# Design review: a nanobody against a Hymenobacteraceae hydrogenase maturation protease

The surface covered on this Hymenobacteraceae hydrogenase maturation protease spanned several strands and a neighbouring helix, mixing aromatic and aliphatic side chains with charged groups and exposed backbone. In the starting nanobody, CDR1 met the helix, CDR2 hydrogen-bonded to a strand, and CDR3 laid nonpolar side chains across the site.

Target sequence: MNGQETKQTLLIGIGNSAREDDGLGWAFVERVEQEAYFNGDCIYKFQLNLEDADLISKYKLVVFVDAHKGELPEGFRWNRCIPAAGAGFSTHQLEPQSVLYLCQQLYNVQPQAFILVIQGYKWALREGLSLKALGHMGSALKGFMTWIDGYRQEIHGLERRKQ

Starting nanobody: QVQLVESGGGLAKPGGSLRLSCVATGTIDRILSLGWYRQAPGKDRELVAEIIVRISTNYADSVKGRFTISRDDAKNAVYLQMSDLKSEDTAVYYCNILALSRRRGSLEVLPYWGQGTRVTVSS

Structure prediction before any mutation:
Amino acid sequence: MNGQETKQTLLIGIGNSAREDDGLGWAFVERVEQEAYFNGDCIYKFQLNLEDADLISKYKLVVFVDAHKGELPEGFRWNRCIPAAGAGFSTHQLEPQSVLYLCQQLYNVQPQAFILVIQGYKWALREGLSLKALGHMGSALKGFMTWIDGYRQEIHGLERRKQ
Amino acid sequence: QVQLVESGGGLAKPGGSLRLSCVATGTIDRILSLGWYRQAPGKDRELVAEIIVRISTNYADSVKGRFTISRDDAKNAVYLQMSDLKSEDTAVYYCNILALSRRRGSLEVLPYWGQGTRVTVSS
């Protein structure tokens, strides 16, 4: 197993695609997964659980992607995820900060982590994203692909030098 | 080899100002984020301010409107302008840069940390 390429980046889409803009996290991650040169794993979840601490412990970079019901100045917000012991006592749904905290406590590792939230507008039991939410997701996607593009250039750079 | 060197800390009176600097030596290929953290005696290290490159600038609620993070156009320095200082701002301040770096043929996400600069705010 040593010497094999190990994927270092995990994207976790959180939400429910059956509830309009609550599908933003899944839709974002799906669009990234369709990019031929993205070198990472993509996972789709309704909510985070205790076992997700084990999952993320295997990665160096983790991005949690979710919808946001409130107003955001740019239509999305991108933050470092800092480990934090949960403020609530819900054992069925965990926040990204709590999952990262548990990862550190249970597995003695701490991935570098980010939280991306995208402003949504409609939440009825119906598939499909609102037009404004789609616009915000498009902006967030452009930023993300530019931000992570370094993984792509390594492979293509080597191929071009053969000439 | 990359080193981060903080400076600009010291003693200040309440309501005063300080400007922290963090200078990176060596080459950092692709910076993902730059930030300032602080750790008061007996407390956990906390985020003060961060720039997520080309995406956003974020501040802890306790410092919003009082502190400003910035970076030099040459990309070798990050600053924290601290105004209206309060006693609860007393801490060791650490610079952090998160970057993509190639190591042994693969890209890795690497955090770089400075050694810290002490800020003391007292009457």

Every structure and binding outcome here came from calculation, not experiment. Numbering is sequential along each chain and follows no antibody scheme.

## Round 1

Leu98Arg made predicted binding far weaker than that of the starting design. The CDR3 leucine had rested against target Gln112 and Phe114, and the variant could not be placed reliably. A long, positive side chain probably suited neither the aromatic ring nor nearby target Arg80.

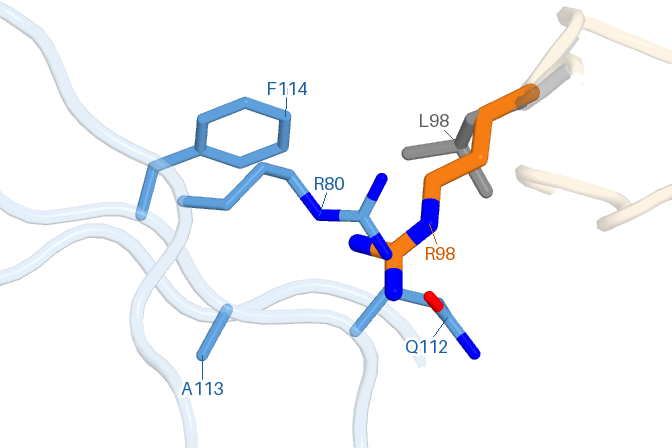
Leu98Arg overlaid on the earlier pose, with the old side chain gray, the new one orange, and target Arg80, Gln112 and Phe114 blue. Only one of the repeated predictions is pictured each time, with dashes for its possible hydrogen bonds; a bond that most other predictions lack is treated as absent in the text.

## Round 2

Leu32Phe was strongly disfavored by the calculation. In CDR1, the leucine had engaged target Trp147 through both packing and a backbone hydrogen bond, but phenylalanine left the binding mode uncertain. Both residues are hydrophobic, so size or shape was the likely problem.

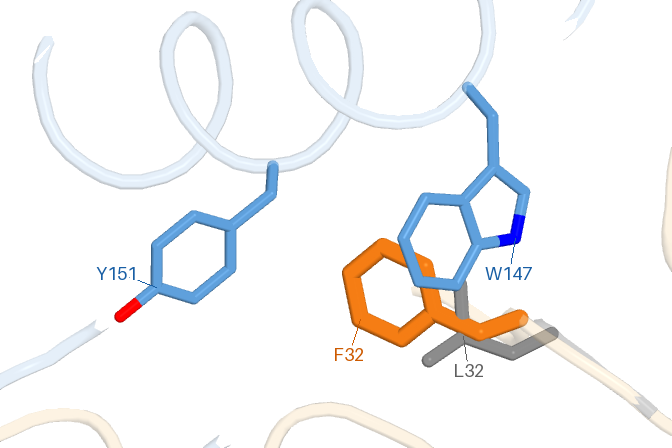
Leu32Phe beside target Trp147 and Tyr151.

## Round 3

Ser33Pro + Ser106Arg badly underperformed in silico. Binder Ser33 had hydrogen-bonded to target Arg80, while binder Ser106 only grazed target Gln8. No dependable complex emerged. Proline removes the hydroxyl and restricts the backbone, but either substitution could have been responsible.

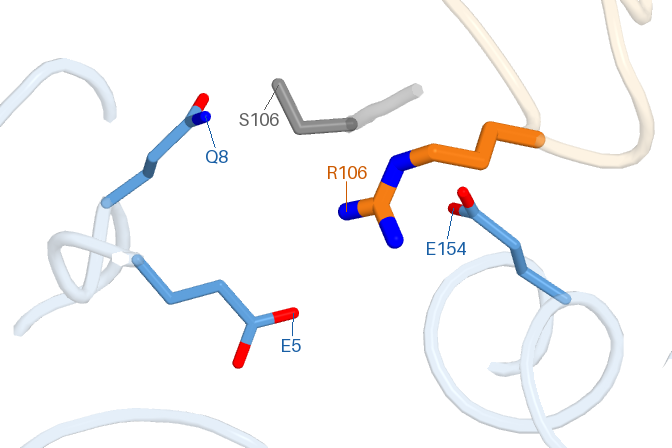
Ser106Arg overlaid on the earlier pose, near target Glu5, Gln8 and Glu154.

## Round 4

Glu50Asp + Leu98Val left predicted binding about the same and was not kept. The shorter binder Asp50 lost the hydrogen bond to target Arg80's backbone, and binder Val98 reached target Gln112 but no longer Phe114. Some CDR3 packing elsewhere also disappeared. New contacts, including a hydrogen bond from binder Tyr37 to target Arg80, may have compensated.

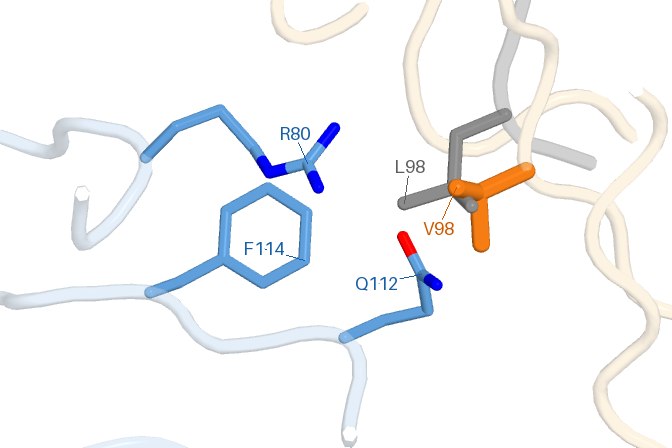
Leu98Val with target Arg80, Gln112 and Phe114.

## Round 5

Gly105Tyr made little computed difference, so the starting design remained the running best. The CDR3 glycine had no lasting contact, and tyrosine merely brushed target Lys162, apparently burying too little of its ring to matter.

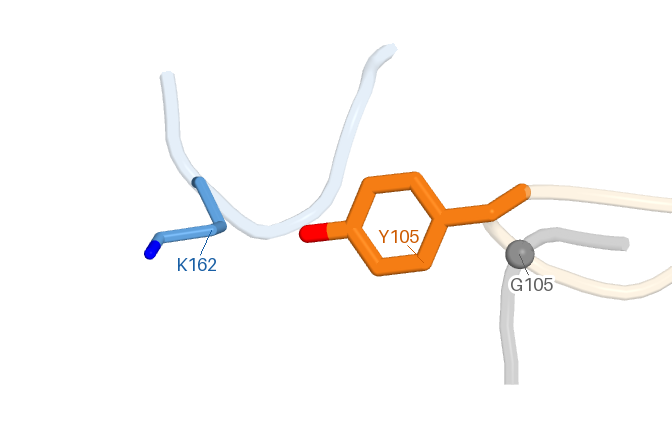
Gly105Tyr near target Lys162, with the old binder overlaid on the new pose.

## Round 6

Arg54Val was expected to enhance affinity and became the running best. The CDR2 arginine had lacked a steady partner, whereas valine settled against Thr146 on the target helix. Binder Leu100 and Val109 gained packing with target Ile148 and Lys60, respectively, while binder Leu107 left target Gly150. A compact nonpolar group plausibly matched the threonine's methyl-bearing side chain better than a flexible cation.

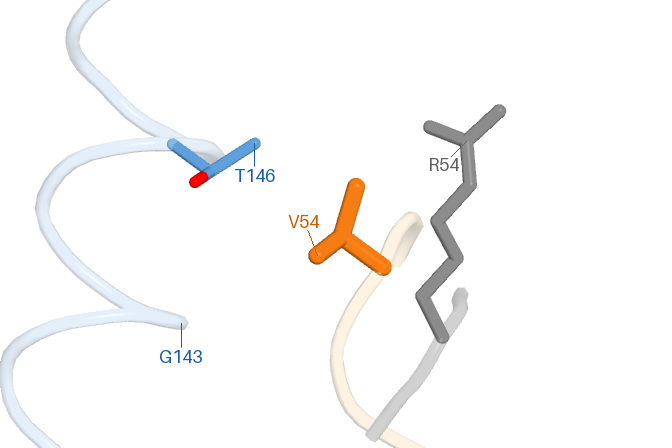
Arg54Val beside target Gly143 and Thr146.

## Round 7

With Thr27Tyr + Leu98His, predicted binding fell far below the running best. Binder Thr27 had made no stable contact, while binder Leu98 had lain against target Gln112 and Phe114. The variant found no convincing orientation. The more polar histidine was the likelier cause, given round 1, though it was not tested alone.

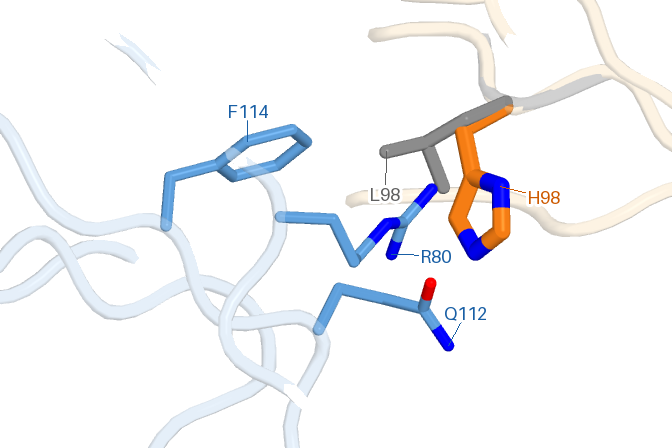
Leu98His overlaid on the earlier pose, with target Arg80, Gln112 and Phe114.

## Round 8

Arg30Asn + Ser33Arg + Ser101Phe was expected to reduce affinity sharply. Binder Arg30 had formed a salt bridge with target Glu154, and binder Ser33 and the Ser101 backbone had hydrogen-bonded to target Arg80 and Tyr151, respectively. Losing the ion pair or bringing arginines together could have hurt, but the modelled complex was too uncertain to tell.

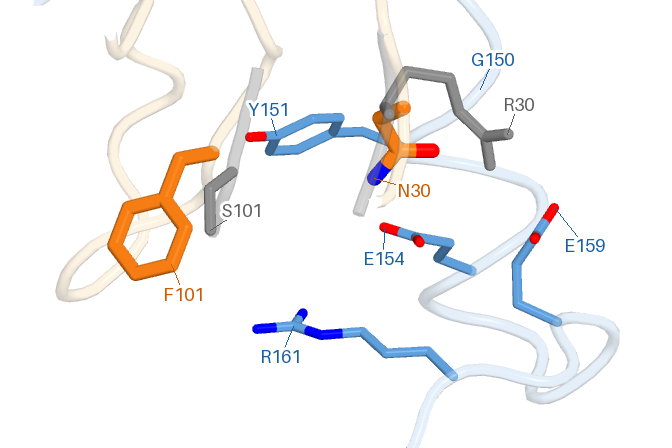
Arg30Asn and Ser101Phe overlaid on the earlier pose, near target Gly150, Tyr151 and Glu154.

## Round 9

Val53Trp + Leu98Asn + Ser101Thr was heavily disfavored by the calculation, with no reliable placement. Binder Val53 had only skimmed target Trp147, and a bulky indole may have crowded that spot. Binder Asn98 put a polar amide where leucine had covered target Phe114, and binder Thr101 added branching where the backbone had bonded to target Tyr151. These effects could not be separated.

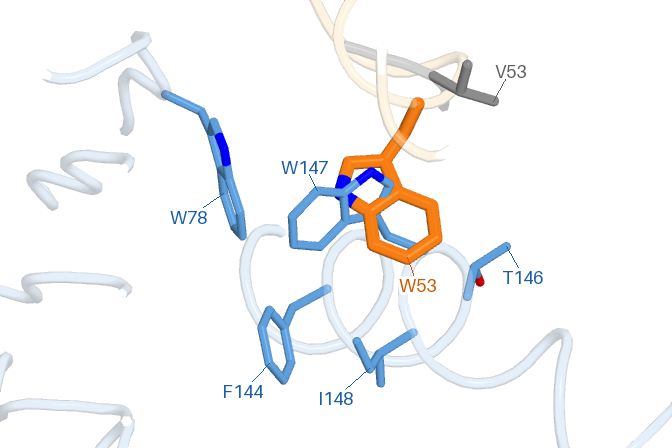
Val53Trp overlaid on the earlier pose, near target Trp78, Phe144 and Trp147.

## Round 10

Ala99Gly was essentially neutral in silico and was not retained. Neither residue at this CDR3 position held a contact with the target, consistent with a dispensable methyl group.

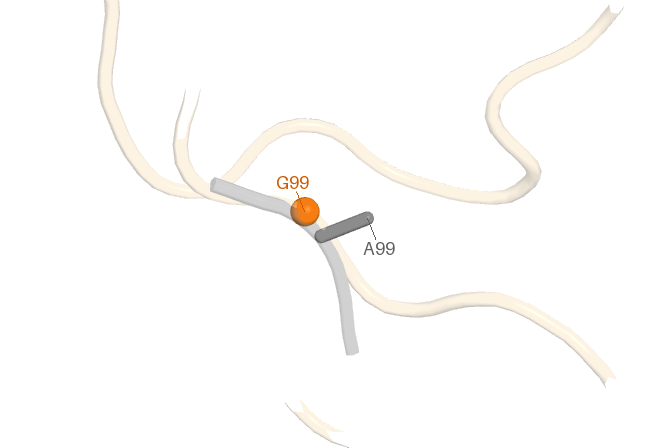
Ala99Gly, with no target residue close enough to draw.

## Round 11

Leu107Phe roughly matched the running best in predicted binding and did not replace it. The CDR3 residue stayed against target Asn39, gave up target Tyr151, and made a backbone hydrogen bond to target Gln8. Binder Arg102 also gained a salt bridge with target Asp149. Gains and losses seemingly balanced.

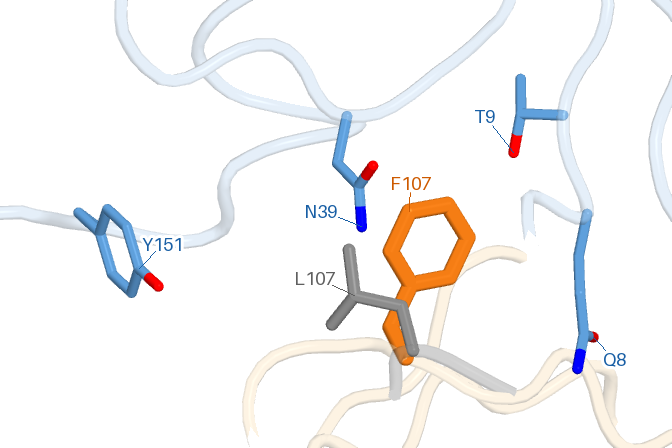
Leu107Phe among target Gln8, Asn39 and Tyr151.

## Round 12

For Arg30Asp + Leu32Pro + Gly105Thr, predicted binding was much weaker and the pose unresolved. Binder Asp30 reversed the charge that had paired with target Glu154, while binder Pro32 removed the leucine that had leaned on target Trp147. Either seemed a likelier cause than replacing binder Gly105, which scarcely reached target Glu5.

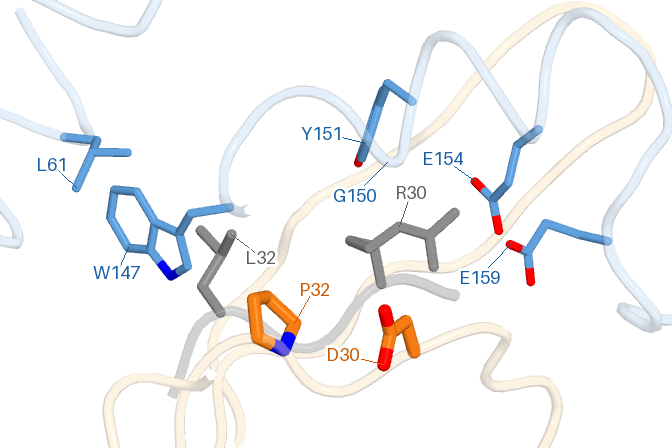
Arg30Asp and Leu32Pro overlaid on the earlier pose, near target Leu61, Trp147 and Glu154.

## Round 13

Ile52Gly + Val109Leu underperformed by a wide margin in silico. Binder Ile52 had nestled among target Trp78, Asn79, Phe114 and Trp147, and binder Val109 against target Lys60 and Leu61. No trustworthy complex resulted. Glycine probably left the aromatic patch unfilled, although the larger leucine may also have fitted poorly.

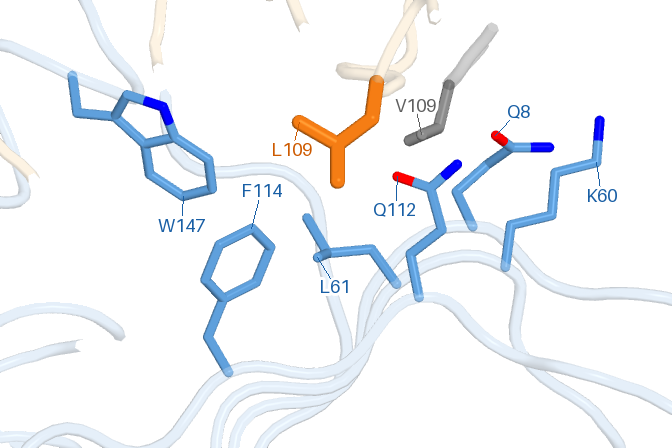
Val109Leu with target Gln8, Lys60, Leu61 and Gln112.

## Round 14

Ile52Phe + Val53Met + Asn96Asp was expected to reduce affinity greatly, and its orientation was uncertain. The larger CDR2 residues may have overfilled the space around target Trp78 and Trp147. Binder Asn96 had lightly touched target Arg80, and any attraction from an aspartate there did not rescue the combination.

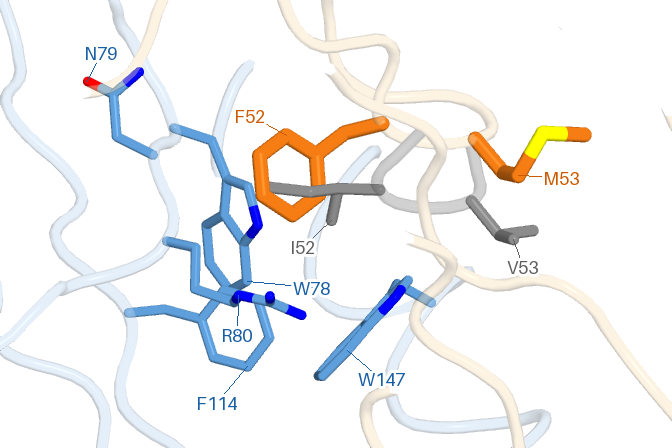
Ile52Phe and Val53Met near target Trp78, Phe114 and Trp147.

## Round 15

Asp29Ser + Ala99Gly + Pro111Asp outperformed the running best in silico, and all three were carried forward with Arg54Val. Binder Pro111 had hardly reached target Gln112, whereas the aspartate formed a salt bridge with target Arg80. Binder Ser29 now grazed target Glu154, and binder Gly99 remained unengaged.

The pose shifted, bringing binder Ser33, Leu98 and Leu100 against target Phe114, Arg80 and Glu154, respectively, while Leu100 left target Ile148. The salt bridge was a plausible source of the gain, as was removing a negative charge near target Glu154. Only Ala99Gly had been tested alone, with little effect.

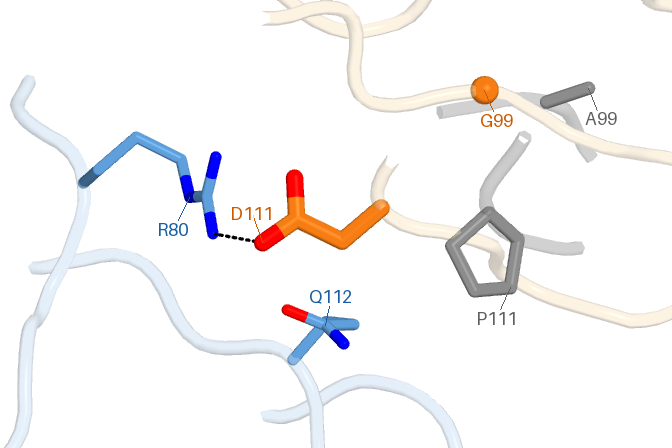
Pro111Asp and Ala99Gly, shown with target Arg80 and Gln112.

## Round 16

Val53Pro + Ile55Gly was favored by the calculation and became the running best. Binder Ile55 had covered target Trp78, Gly143 and Trp147, while glycine made only glancing contacts. Binder Pro53, like the valine, just skimmed target Trp147.

These local contacts did not explain the gain, but the pose moved again. Binder Leu32 added packing with target Leu61 and Phe114, binder Val54 traded target Thr146 for Trp78, and binder Leu100 left target Tyr151 and Glu154. Together, proline and glycine may have reshaped CDR2 so that other side chains seated better.

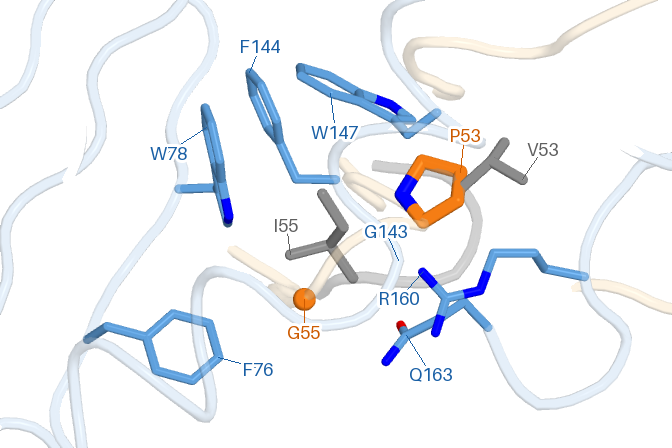
Ile55Gly and Val53Pro near target Phe76, Trp78, Gly143 and Trp147.

## Round 17

Ile28Glu + Arg30Lys + Ile51Gln weakened predicted binding and was discarded. Binder Arg30 had hydrogen-bonded to the backbone of target Thr146 and lain against Gly150, whereas lysine rested on target Trp147. Binder Leu107 also lost its backbone hydrogen bond to target Gln8. Binder positions 28 and 51 had no steady target contact before or after, but making them polar could have disturbed the nanobody's own packing.

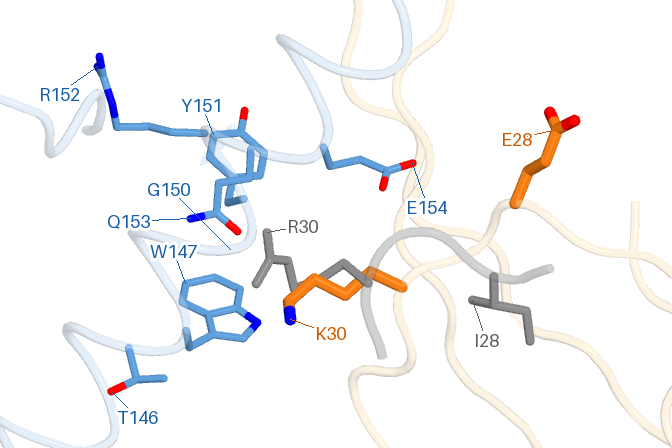
Arg30Lys and Ile28Glu, shown with target Thr146, Trp147 and Gly150.

## The best design and what this target wants

The overall best came from round 16 and carried Asp29Ser + Val53Pro + Arg54Val + Ile55Gly + Ala99Gly + Pro111Asp. Its interface was confidently modelled, and its predicted binding was far stronger than the starting design's.

Final nanobody: QVQLVESGGGLAKPGGSLRLSCVATGTISRILSLGWYRQAPGKDRELVAEIIPVGSTNYADSVKGRFTISRDDAKNAVYLQMSDLKSEDTAVYYCNILGLSRRRGSLEVLDYWGQGTRVTVSS

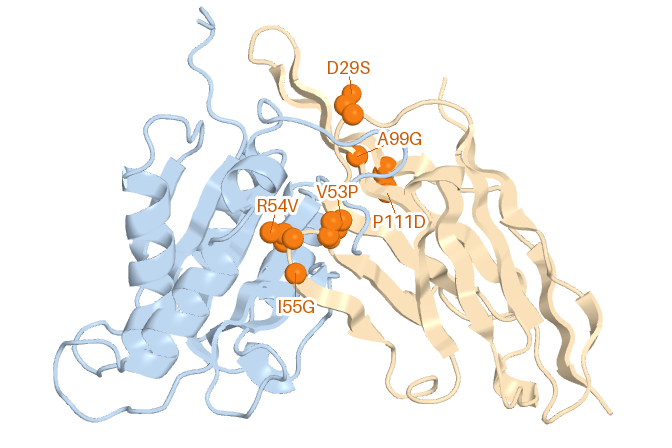
The final complex, with the target pale blue, the binder pale orange, and side chains that differ from the start as orange spheres.

The predictions favored aliphatic side chains over target Trp78, Phe114 and Trp147, supplied by binder Leu32, Ile52, Val54 and Leu98. Single substitutions supported the choices at 32, 54 and 98, while the case for Ile52 rested on contacts and combinations. Binder Val109 extended this packing to target Lys60 and Gln112.

Around that core, the favored design offered polar partners. Binder Asp111 and Asn96 engaged target Arg80, and binder Arg102 paired with target Asp149. The target backbone made hydrogen bonds at Trp78 with binder Ser56 and Asn58, at Arg80 with binder Glu50, and at Thr146 with binder Arg30.

In the binder, the predictions argued most directly against phenylalanine at 32 and arginine at 98. Less certainly, because the substitutions came in groups, they disfavored other polar residues at 98, glycine or phenylalanine at 52, bulk at 53, and replacing Arg30 or Ser33. Aromatic rings at 105 or 107 brought no computed benefit. Overall, they favored a close aliphatic fit on the target's aromatic patch, bordered by backbone hydrogen bonds and complementary charges.